Mutating a minibinder against a putative pre-16S rRNA nuclease

A tryptophan in a helix is the most distinctive residue of this site on a putative pre-16S rRNA nuclease from Gammaproteobacteria. The site also takes in hydrophobic strand residues, charged side chains and the protein's N-terminal loop. The binder is a helical miniprotein of 63 residues. All structures and binding outcomes here come from computation, not measurement.

Target sequence: MTTPTLILALDFGVKKMGMALGNTLTADARPFDILAMDNGQPDWDNLLGIIEQWRIDVVVVGLPLNMDGTDSMLSKRAAKFARRLAHRLGERHLPVQVYMYDERLSSHEARMMAWERGWIKHERDPIDDVSACLLVDGYFNSPELARYVGSYHDNEQKGKD

Starting binder sequence: SEEEYRKKYEKLMKILNKAEKLSKKELEKALKKTKKIIKKVSGELKEQFLKLYGQLKFFEMDK

Predicted starting complex, target first:
């Protein structure tokens, strides 16, 4: 009798961010929306409002590492975004856990799966929210590979001393 | 009573467990019932129904 959990996956980008929802009840992922970003910044009230309204339990932010596992410029920005998100969730006292998930673990197989599931119709279709679905799948299949960023109850990440 | 709302929660959870098979109208009916309960409860019980509401919306949004 496990309580179902909603997961919000975020495919961070400087100009746009793909979003997907995941449901532990069915292990199902669905494209949700693509949010406009202003130099890596969302409309914070909008994003936090979505998280609150849907009672999201976990947020998973993609970590776009270089293929050799080193940080890219985008991965450093994604990590900063994830820490800011965790901080803002804490300011609102929302009990949300924030993780990052290595995007290299989202494979060519996941794009083929998006083809099979009809989430994309053409090879060059925009897949930002579909890419966020791959983060949900990764998290469901291998949650131990997720990198914890913070939560409302995590004083270490929020600098409370 | 709290026992009455716990029974309502269990009933709605059974609906949620079959939500993939429900029509849009059936899900909308469950959403309306859940929303009415949310207006009448507080604290941890309210949060439980709010989570259930989000779960029902997940299934309803694709119908």
């Amino acid at each position: 009798m496990t309580t179902p959990t909603l997961i919000l996956a975020l495919d961070f980008g400087v100009k746009k961010m793909g979003m997907a929802l995941g449901n532990t009840l069915t292990a199902d992922a669905r494209p949700f929306d693509i949010l406009a970003m202003d130099n890596g910044q969302p409309d914070w009230d909008n994003l936090l409002g979505i998280i609150e309204q849907w009672r999201i339990d976990v947020v998973v932010v993609g970590l776009p590492l270089n293929m050799d596992g080193t940080d890219s410029m985008l991965s450093k920005r994604a990590a900063k975004f994830a820490r800011r998100l965790a901080h803002r969730l804490g300011e609102r006292h929302l009990p949300v856990q924030v993780y990052m998930y290595d995007e290299r673990l989202s494979s060519h197989e996941a794009r083929m799966m998006a083809w099979e599931r009809g989430w994309i119709k053409h090879e060059r279709d925009p897949i930002d929210d579909v890419s966020a679905c791959l983060l949900v799948d990764g998290y469901f299949n291998s949650p131990e590979l997720a990198r914890y960023v913070g939560s409302y109850h995590d004083n270490e990440q929020k600098g409370k001393d | 009573s709290e026992e009455e709302y716990r029974k309502k929660y269990e009933k709605l959870m059974k609906i949620l467990n079959k939500a993939e098979k429900l029509s849009k109208k059936e899900l909308e009916k469950a959403l309306k019932k859940t929303k009415k309960i949310i207006k009448k409860v507080s604290g941890e019980l309210k949060e439980q129904f709010l989570k259930l509401y989000g779960q029902l919306k997940f299934f309803e949004m694709d119908k």

The binder meets the target with helices 1 and 3. Each round mutates the current lead, meaning the best design so far, and is judged against it. Mutations are always in the binder, and the starting design is the first lead.

Binder Leu16, in helix 1, rests against Leu25 in a target loop. What does p.Leu16Asp do? The mutation is predicted to be deleterious and is dropped. The variant has no reliable bound structure, so its contacts cannot be read. A likely reason is that aspartate is short and charged, and loses favorable contact with water while offering little to a neighboring leucine.

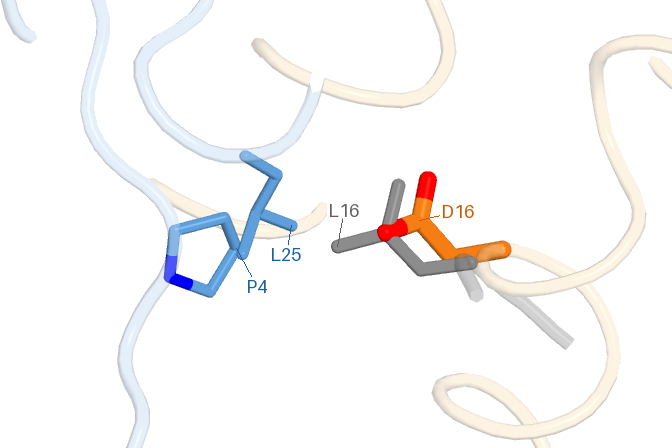
Binder p.Leu16Asp near target Pro4 and Leu25, with the old side chain in gray, the new one in orange and target residues in blue. Dashes in these pictures mark polar contacts in a single prediction; the text follows the consensus of the predictions, so the two can differ.

In helix 3, binder Gln55 lies against target Pro4 and Leu6 and hydrogen-bonds to target Asn23. How does p.Gln55Asn, one methylene shorter, compare? This variant is expected to be a stronger binder and becomes the current lead. Asn55 keeps the packing but now hydrogen-bonds to the backbone of Pro4. Elsewhere, binder Met13 gains contact with target Met1 and Thr3, and binder Leu16 trades target Leu25 for Pro4. The shorter amide may hold the target's N-terminal loop in a position that suits helix 1.

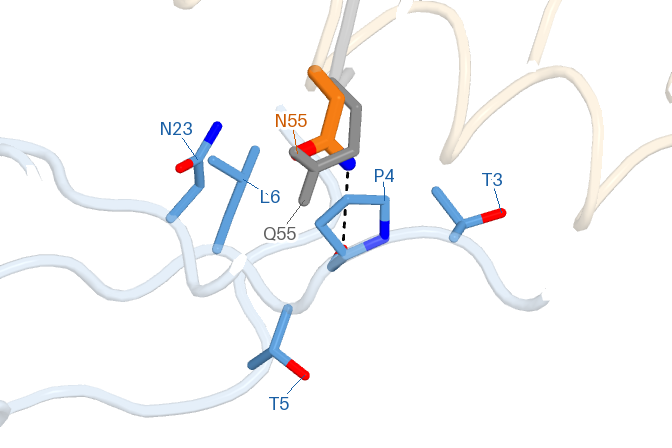
Binder p.Gln55Asn with target Thr3, Pro4, Thr5, Leu6 and Asn23.

Binder Phe58, in helix 3, sits among the target strand residues Leu6, Leu21, Gly22, Asn23 and Arg30, and makes a backbone hydrogen bond with Arg30. What follows from p.Phe58Trp? It is predicted to be strongly deleterious, and the lead stands. No convincing complex emerges. The phenyl ring probably fills its space closely, leaving too little room for an indole.

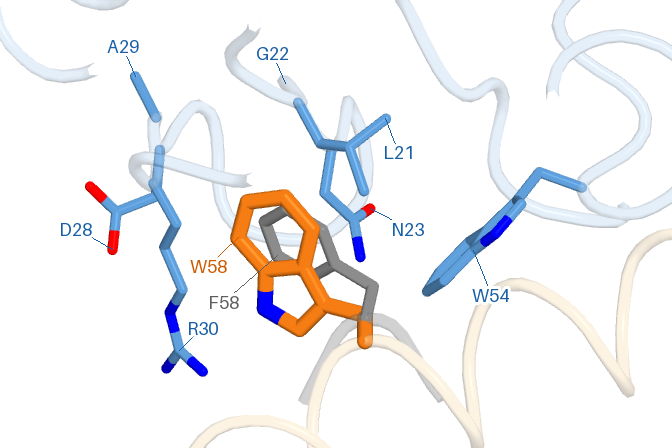
Binder p.Phe58Trp with target Leu21, Gly22, Asn23, Arg30 and Trp54.

What happens with p.Asn55Ala, which removes the amide that bonds to the target's Pro4 backbone and packs beside Pro4 and Leu6? A weaker binder is expected, so asparagine stays. Ala55 touches only Pro4. Binder Met13 loses target Met1 and Thr3, and binder Tyr9 loses its hydrogen bond to Thr3. New contacts form, from binder Arg6 and Tyr9 to target Met1 and from Tyr9 to the Thr2 backbone, but apparently do not compensate. This supports the idea that Asn55 helps position the loop.

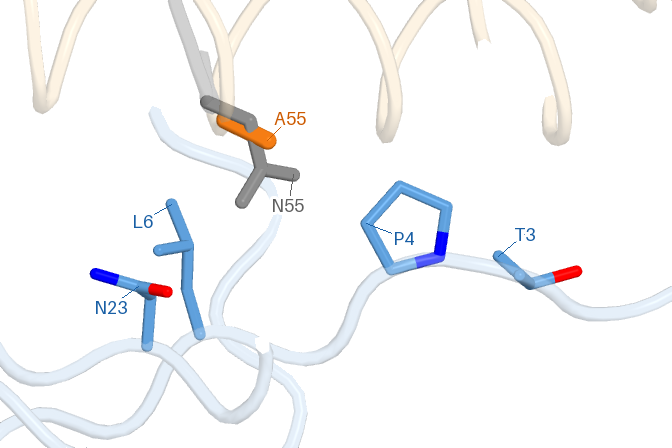
Binder p.Asn55Ala with target Thr3, Pro4, Leu6 and Asn23.

Near the end of helix 3, binder Asp62 both packs against target Arg30 and forms a salt bridge with it. How does p.Asp62Leu fare? The exchange is predicted to be deleterious and is not kept. Leu62 still touches Arg30, but the salt bridge is gone, as is the packing of binder Phe58 against that arginine. The carboxylate may both pair with Arg30 and hold it near the ring.

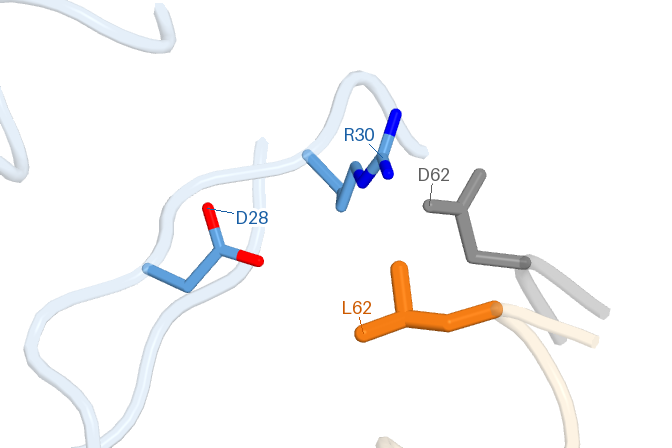
Binder p.Asp62Leu with target Asp28 and Arg30.

Earlier in helix 3, binder Glu47 forms a salt bridge with Arg55 in a target loop. What is the effect of p.Glu47Asp? The variant is expected to be a weaker binder, and the lead is unchanged. Asp47 retains the salt bridge, so the contacts do not explain the result. Aspartate's shorter reach or lower helix propensity could be responsible.

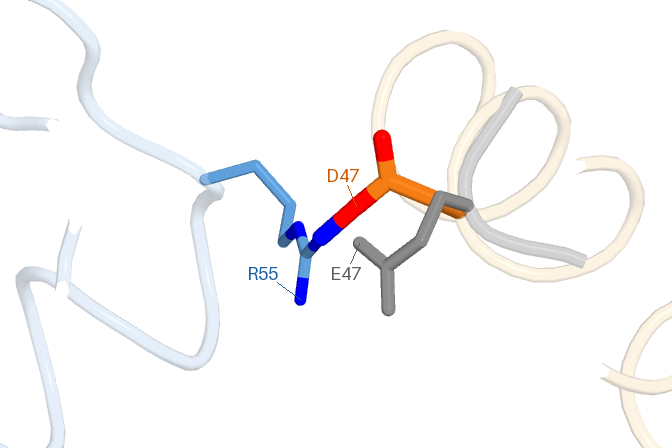
Binder p.Glu47Asp with target Arg55.

Binder Leu16 now packs against target Pro4, binder Glu20 lies near the like charge of target Asp28, and binder Gln48 grazes target Thr3. What comes of combining p.Leu16Ala, p.Glu20Asp and p.Gln48Met? Together they are predicted to be strongly deleterious, and all are discarded. The binder cannot be placed with confidence. Alanine offers less surface to Pro4 and aspartate preserves the charge repulsion, but no single mutation can be blamed.

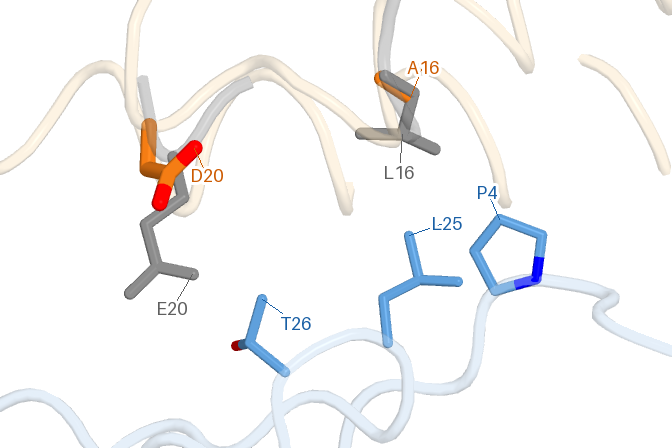
Binder p.Leu16Ala and p.Glu20Asp with target Pro4, Leu25 and Thr26.

What about p.Glu10Lys, p.Leu16Phe and p.Glu20Leu, all in helix 1? Binder Glu10 brushes target Met1, while Leu16 meets target Pro4 and Glu20 sits near target Asp28. A much weaker binder is expected, so the lead remains. Again there is no dependable bound structure. Any benefit from removing the acid near Asp28 is hidden, perhaps by crowding from phenylalanine or by the charge reversal at position 10.

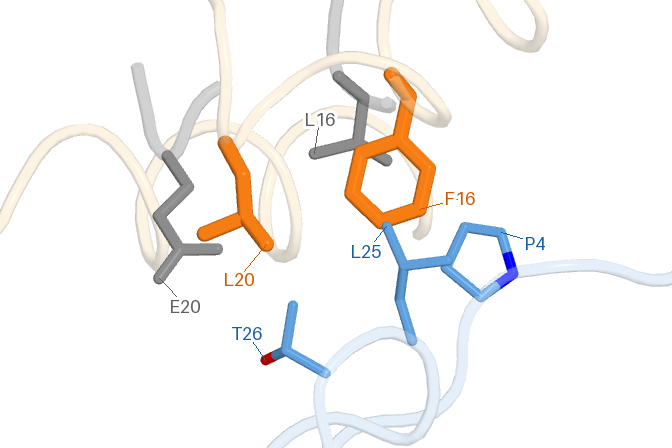
Binder p.Leu16Phe and p.Glu20Leu with target Pro4, Leu25 and Thr26.

Another round joins p.Leu16Gly, p.Phe58Trp and p.Asp62Leu. The original residues respectively touch target Pro4, nestle against the target's strands and pair with target Arg30. How do these mutations behave together? The set is predicted to be strongly deleterious and is rejected. It yields no trustworthy complex, which fits the separate results for tryptophan at 58 and leucine at 62. The glycine's share cannot be judged from this round.

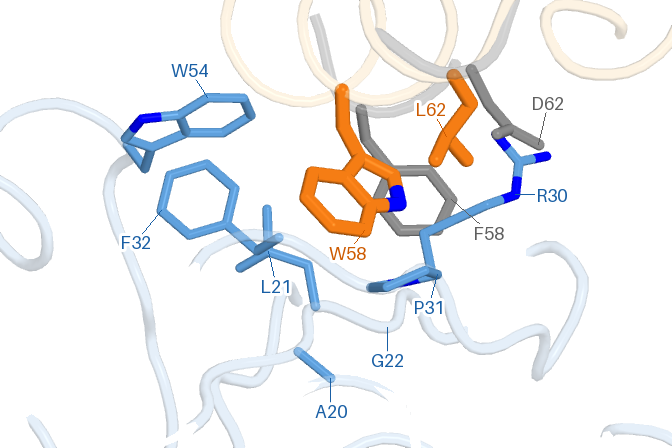
Binder p.Phe58Trp and p.Asp62Leu, laid onto the earlier design's pose, with target Leu21, Gly22, Arg30, Phe32 and Trp54.

In helix 3, binder Asn55 bonds to the target's Pro4 backbone, Lys57 lies against target Trp54, and Asp62 pairs with target Arg30. What results from p.Asn55Phe, p.Lys57Phe and p.Asp62Gln? This variant is expected to be a much weaker binder and is set aside. Its position on the target is uncertain. It gives up the hydrogen-bonding amide and the acidic charge while adding bulky rings, and any of these changes could contribute.

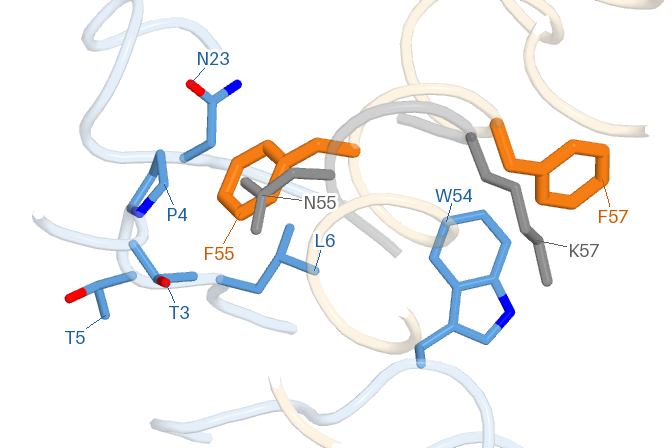
Binder p.Asn55Phe and p.Lys57Phe with target Pro4, Leu6, Asn23 and Trp54.

What does p.Glu47Ser do at the position that forms a salt bridge with target Arg55? The prediction is that it is deleterious, so glutamate stays. Ser47 makes no lasting contact with the target. Taken with the aspartate result, this suggests that the position benefits from both the charge and the length of glutamate.

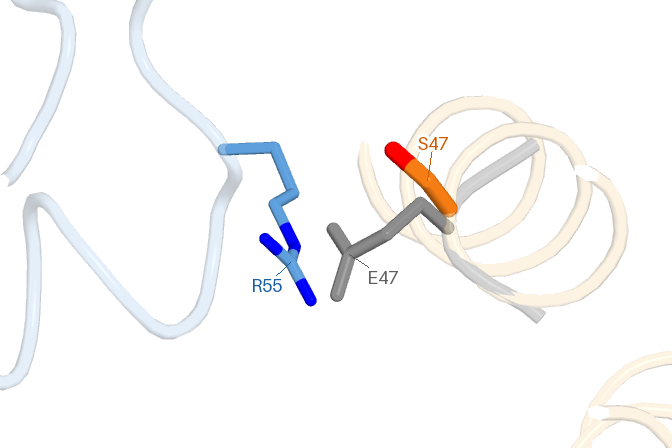
Binder p.Glu47Ser with target Arg55.

Binder Asn17, in helix 1, only skims target Met1 and Leu25. In helix 3, Phe49 has no persistent target contact, and Gly54 lightly touches target Leu6 and Trp54. How do p.Asn17Tyr, p.Phe49Tyr and p.Gly54Pro fare together? The combination is predicted to be strongly deleterious and is not retained. No reliable binding arrangement is found. Proline is the natural suspect, because it lacks the backbone NH that a helix needs, though this round does not isolate it.

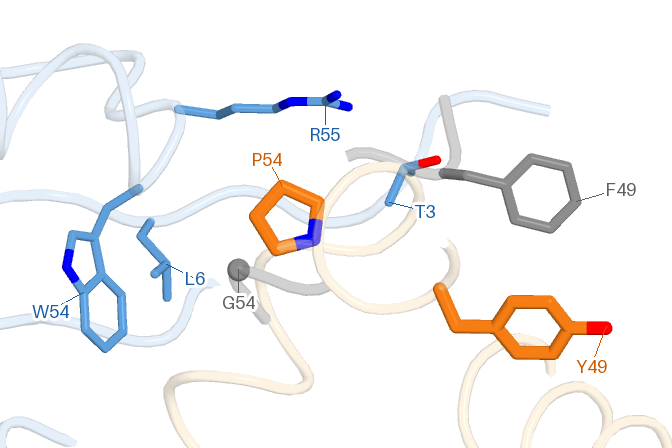
Binder p.Gly54Pro and p.Phe49Tyr with target Thr3, Leu6, Trp54 and Arg55.

What does p.Asn17Tyr do alone, where asparagine just reaches target Met1 and Leu25? It is predicted to be beneficial, and the variant becomes the current lead. Tyr17 packs against both residues and hydrogen-bonds to the backbone of target Thr2, while binder Lys14 also gains contact with Met1. Tyrosine seems suited here because it offers a ring to hydrophobic side chains and a hydroxyl to exposed backbone. The previous round's loss therefore probably arose from one or both of the other mutations.

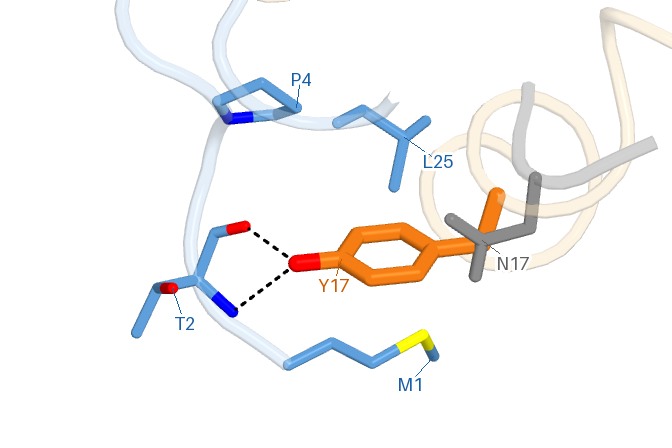
Binder p.Asn17Tyr with target Met1, Thr2, Pro4 and Leu25.

Binder Lys57 lies against Trp54 in the target helix. How does p.Lys57Ile compare? The expectation is a much weaker binder, so the lead holds. Ile57 still packs against Trp54, and the contacts alone do not account for the loss. Isoleucine is shorter and branches next to the backbone, so it may fit the indole less well than a long, flexible chain.

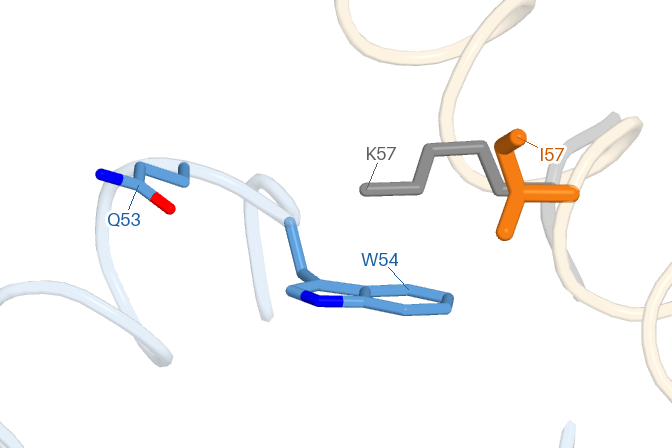
Binder p.Lys57Ile with target Gln53 and Trp54.

What is the effect of p.Leu16Gly by itself, removing the side chain that meets target Pro4? The mutation is predicted to be strongly deleterious and is dropped. The model cannot settle on a complex. Glycine gives up the packing and tends to destabilize helices. Together with the aspartate result, this points to a need for a helix-friendly hydrophobic residue here.

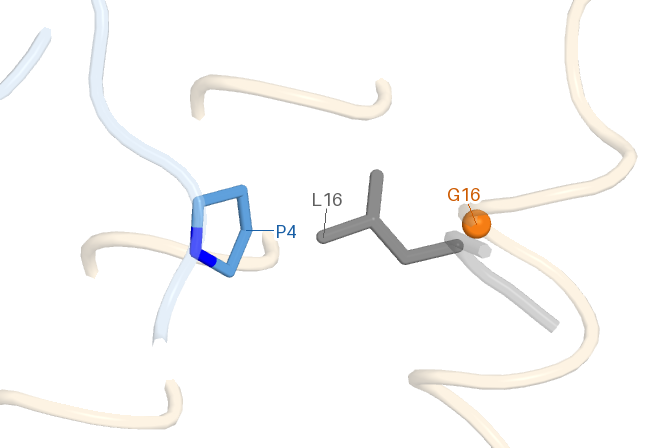
Binder p.Leu16Gly with target Pro4.

Binder Phe58 still sits among target Leu6, Leu21, Gly22, Asn23 and Arg30. What happens with p.Phe58Asp? The variant is expected to be a much weaker binder, and phenylalanine is kept. No credible bound structure results. Although Arg30 is close, aspartate would probably leave a gap and put a charge against leucines. With tryptophan also disfavored, both size and hydrophobicity appear to matter.

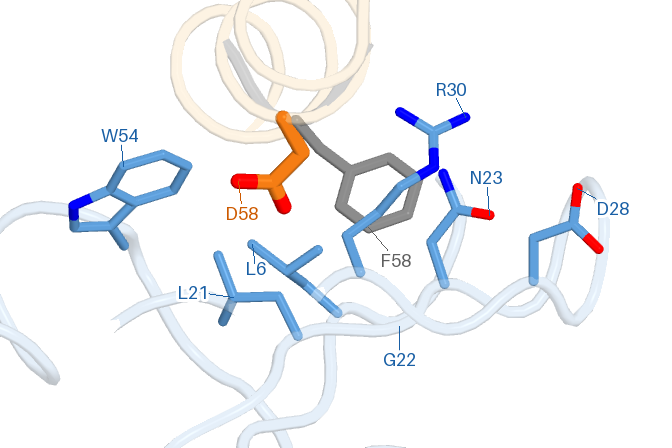
Binder p.Phe58Asp, laid onto the earlier design's pose, with target Leu6, Leu21, Gly22, Asn23 and Arg30.

Binder Tyr9, in helix 1, hydrogen-bonds to target Thr3. Lys33, in helix 2, makes no sustained target contact, and Lys57 lies against target Trp54. What comes of p.Tyr9Phe, p.Lys33Ile and p.Lys57Met? The combination is predicted to be beneficial and becomes the current lead. Phe9 loses the hydrogen bond and only grazes Thr3, Ile33 has no steady contact either, and Met57 packs against target Gln53 as well as Trp54. Methionine is long and unbranched like lysine, which could explain why it is accommodated where isoleucine is not. The gain, however, can be credited only to the three mutations together.

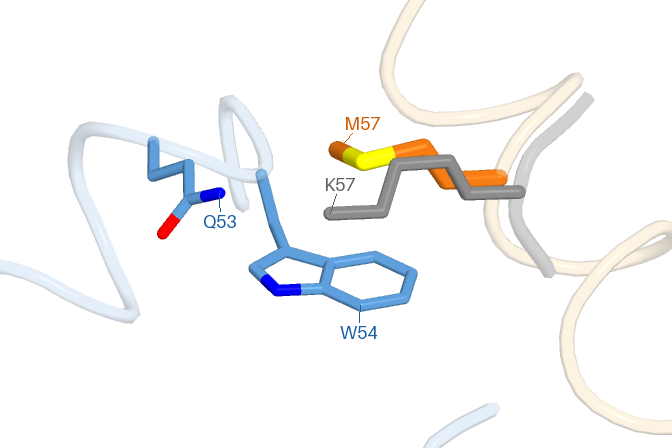
Binder p.Lys57Met with target Gln53 and Trp54.

This lead is the best design overall. It carries p.Tyr9Phe, p.Asn17Tyr, p.Lys33Ile, p.Gln55Asn and p.Lys57Met, has a confidently modelled interface, and is expected to be a much stronger binder than the starting design.

Final binder sequence: SEEEYRKKFEKLMKILYKAEKLSKKELEKALKITKKIIKKVSGELKEQFLKLYGNLMFFEMDK

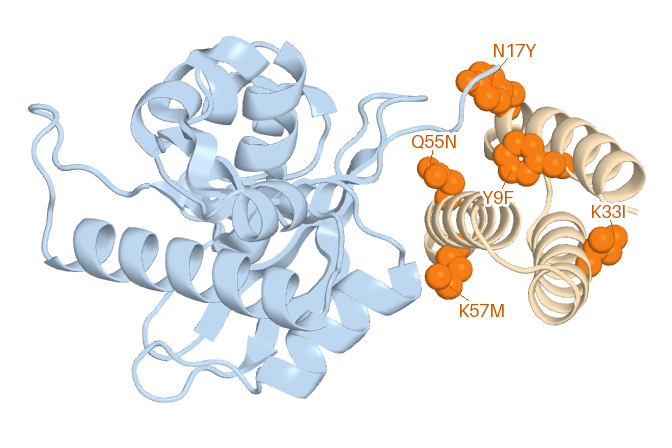
The whole final complex, with the target in pale blue, the binder in pale orange and the side chains that differ from the start as orange spheres.

What does this target want from a binder? The predictions favor phenylalanine at binder position 58, against the target's strands. Along the target's N-terminal loop they favor leucine at 16 for packing, asparagine at 55 for a hydrogen bond to the Pro4 backbone, and tyrosine at 17 to cover Met1 and Leu25 while bonding to Thr2. They also favor glutamate at 47 opposite target Arg55 and aspartate at 62 opposite target Arg30. Beside target Trp54, position 57 appears to suit a long, unbranched side chain, although methionine is tested only alongside other mutations. Binder Met13, Leu50, Lys51, Phe59 and Met61 also contribute to the modelled interface but are never varied.

The predictions disfavor aspartate or glycine at 16, tryptophan or aspartate at 58, alanine at 55, isoleucine at 57, a shorter side chain at 47 and loss of the acid at 62. Proline within helix 3 is probably best avoided too, though that inference rests on general chemistry and one combined variant.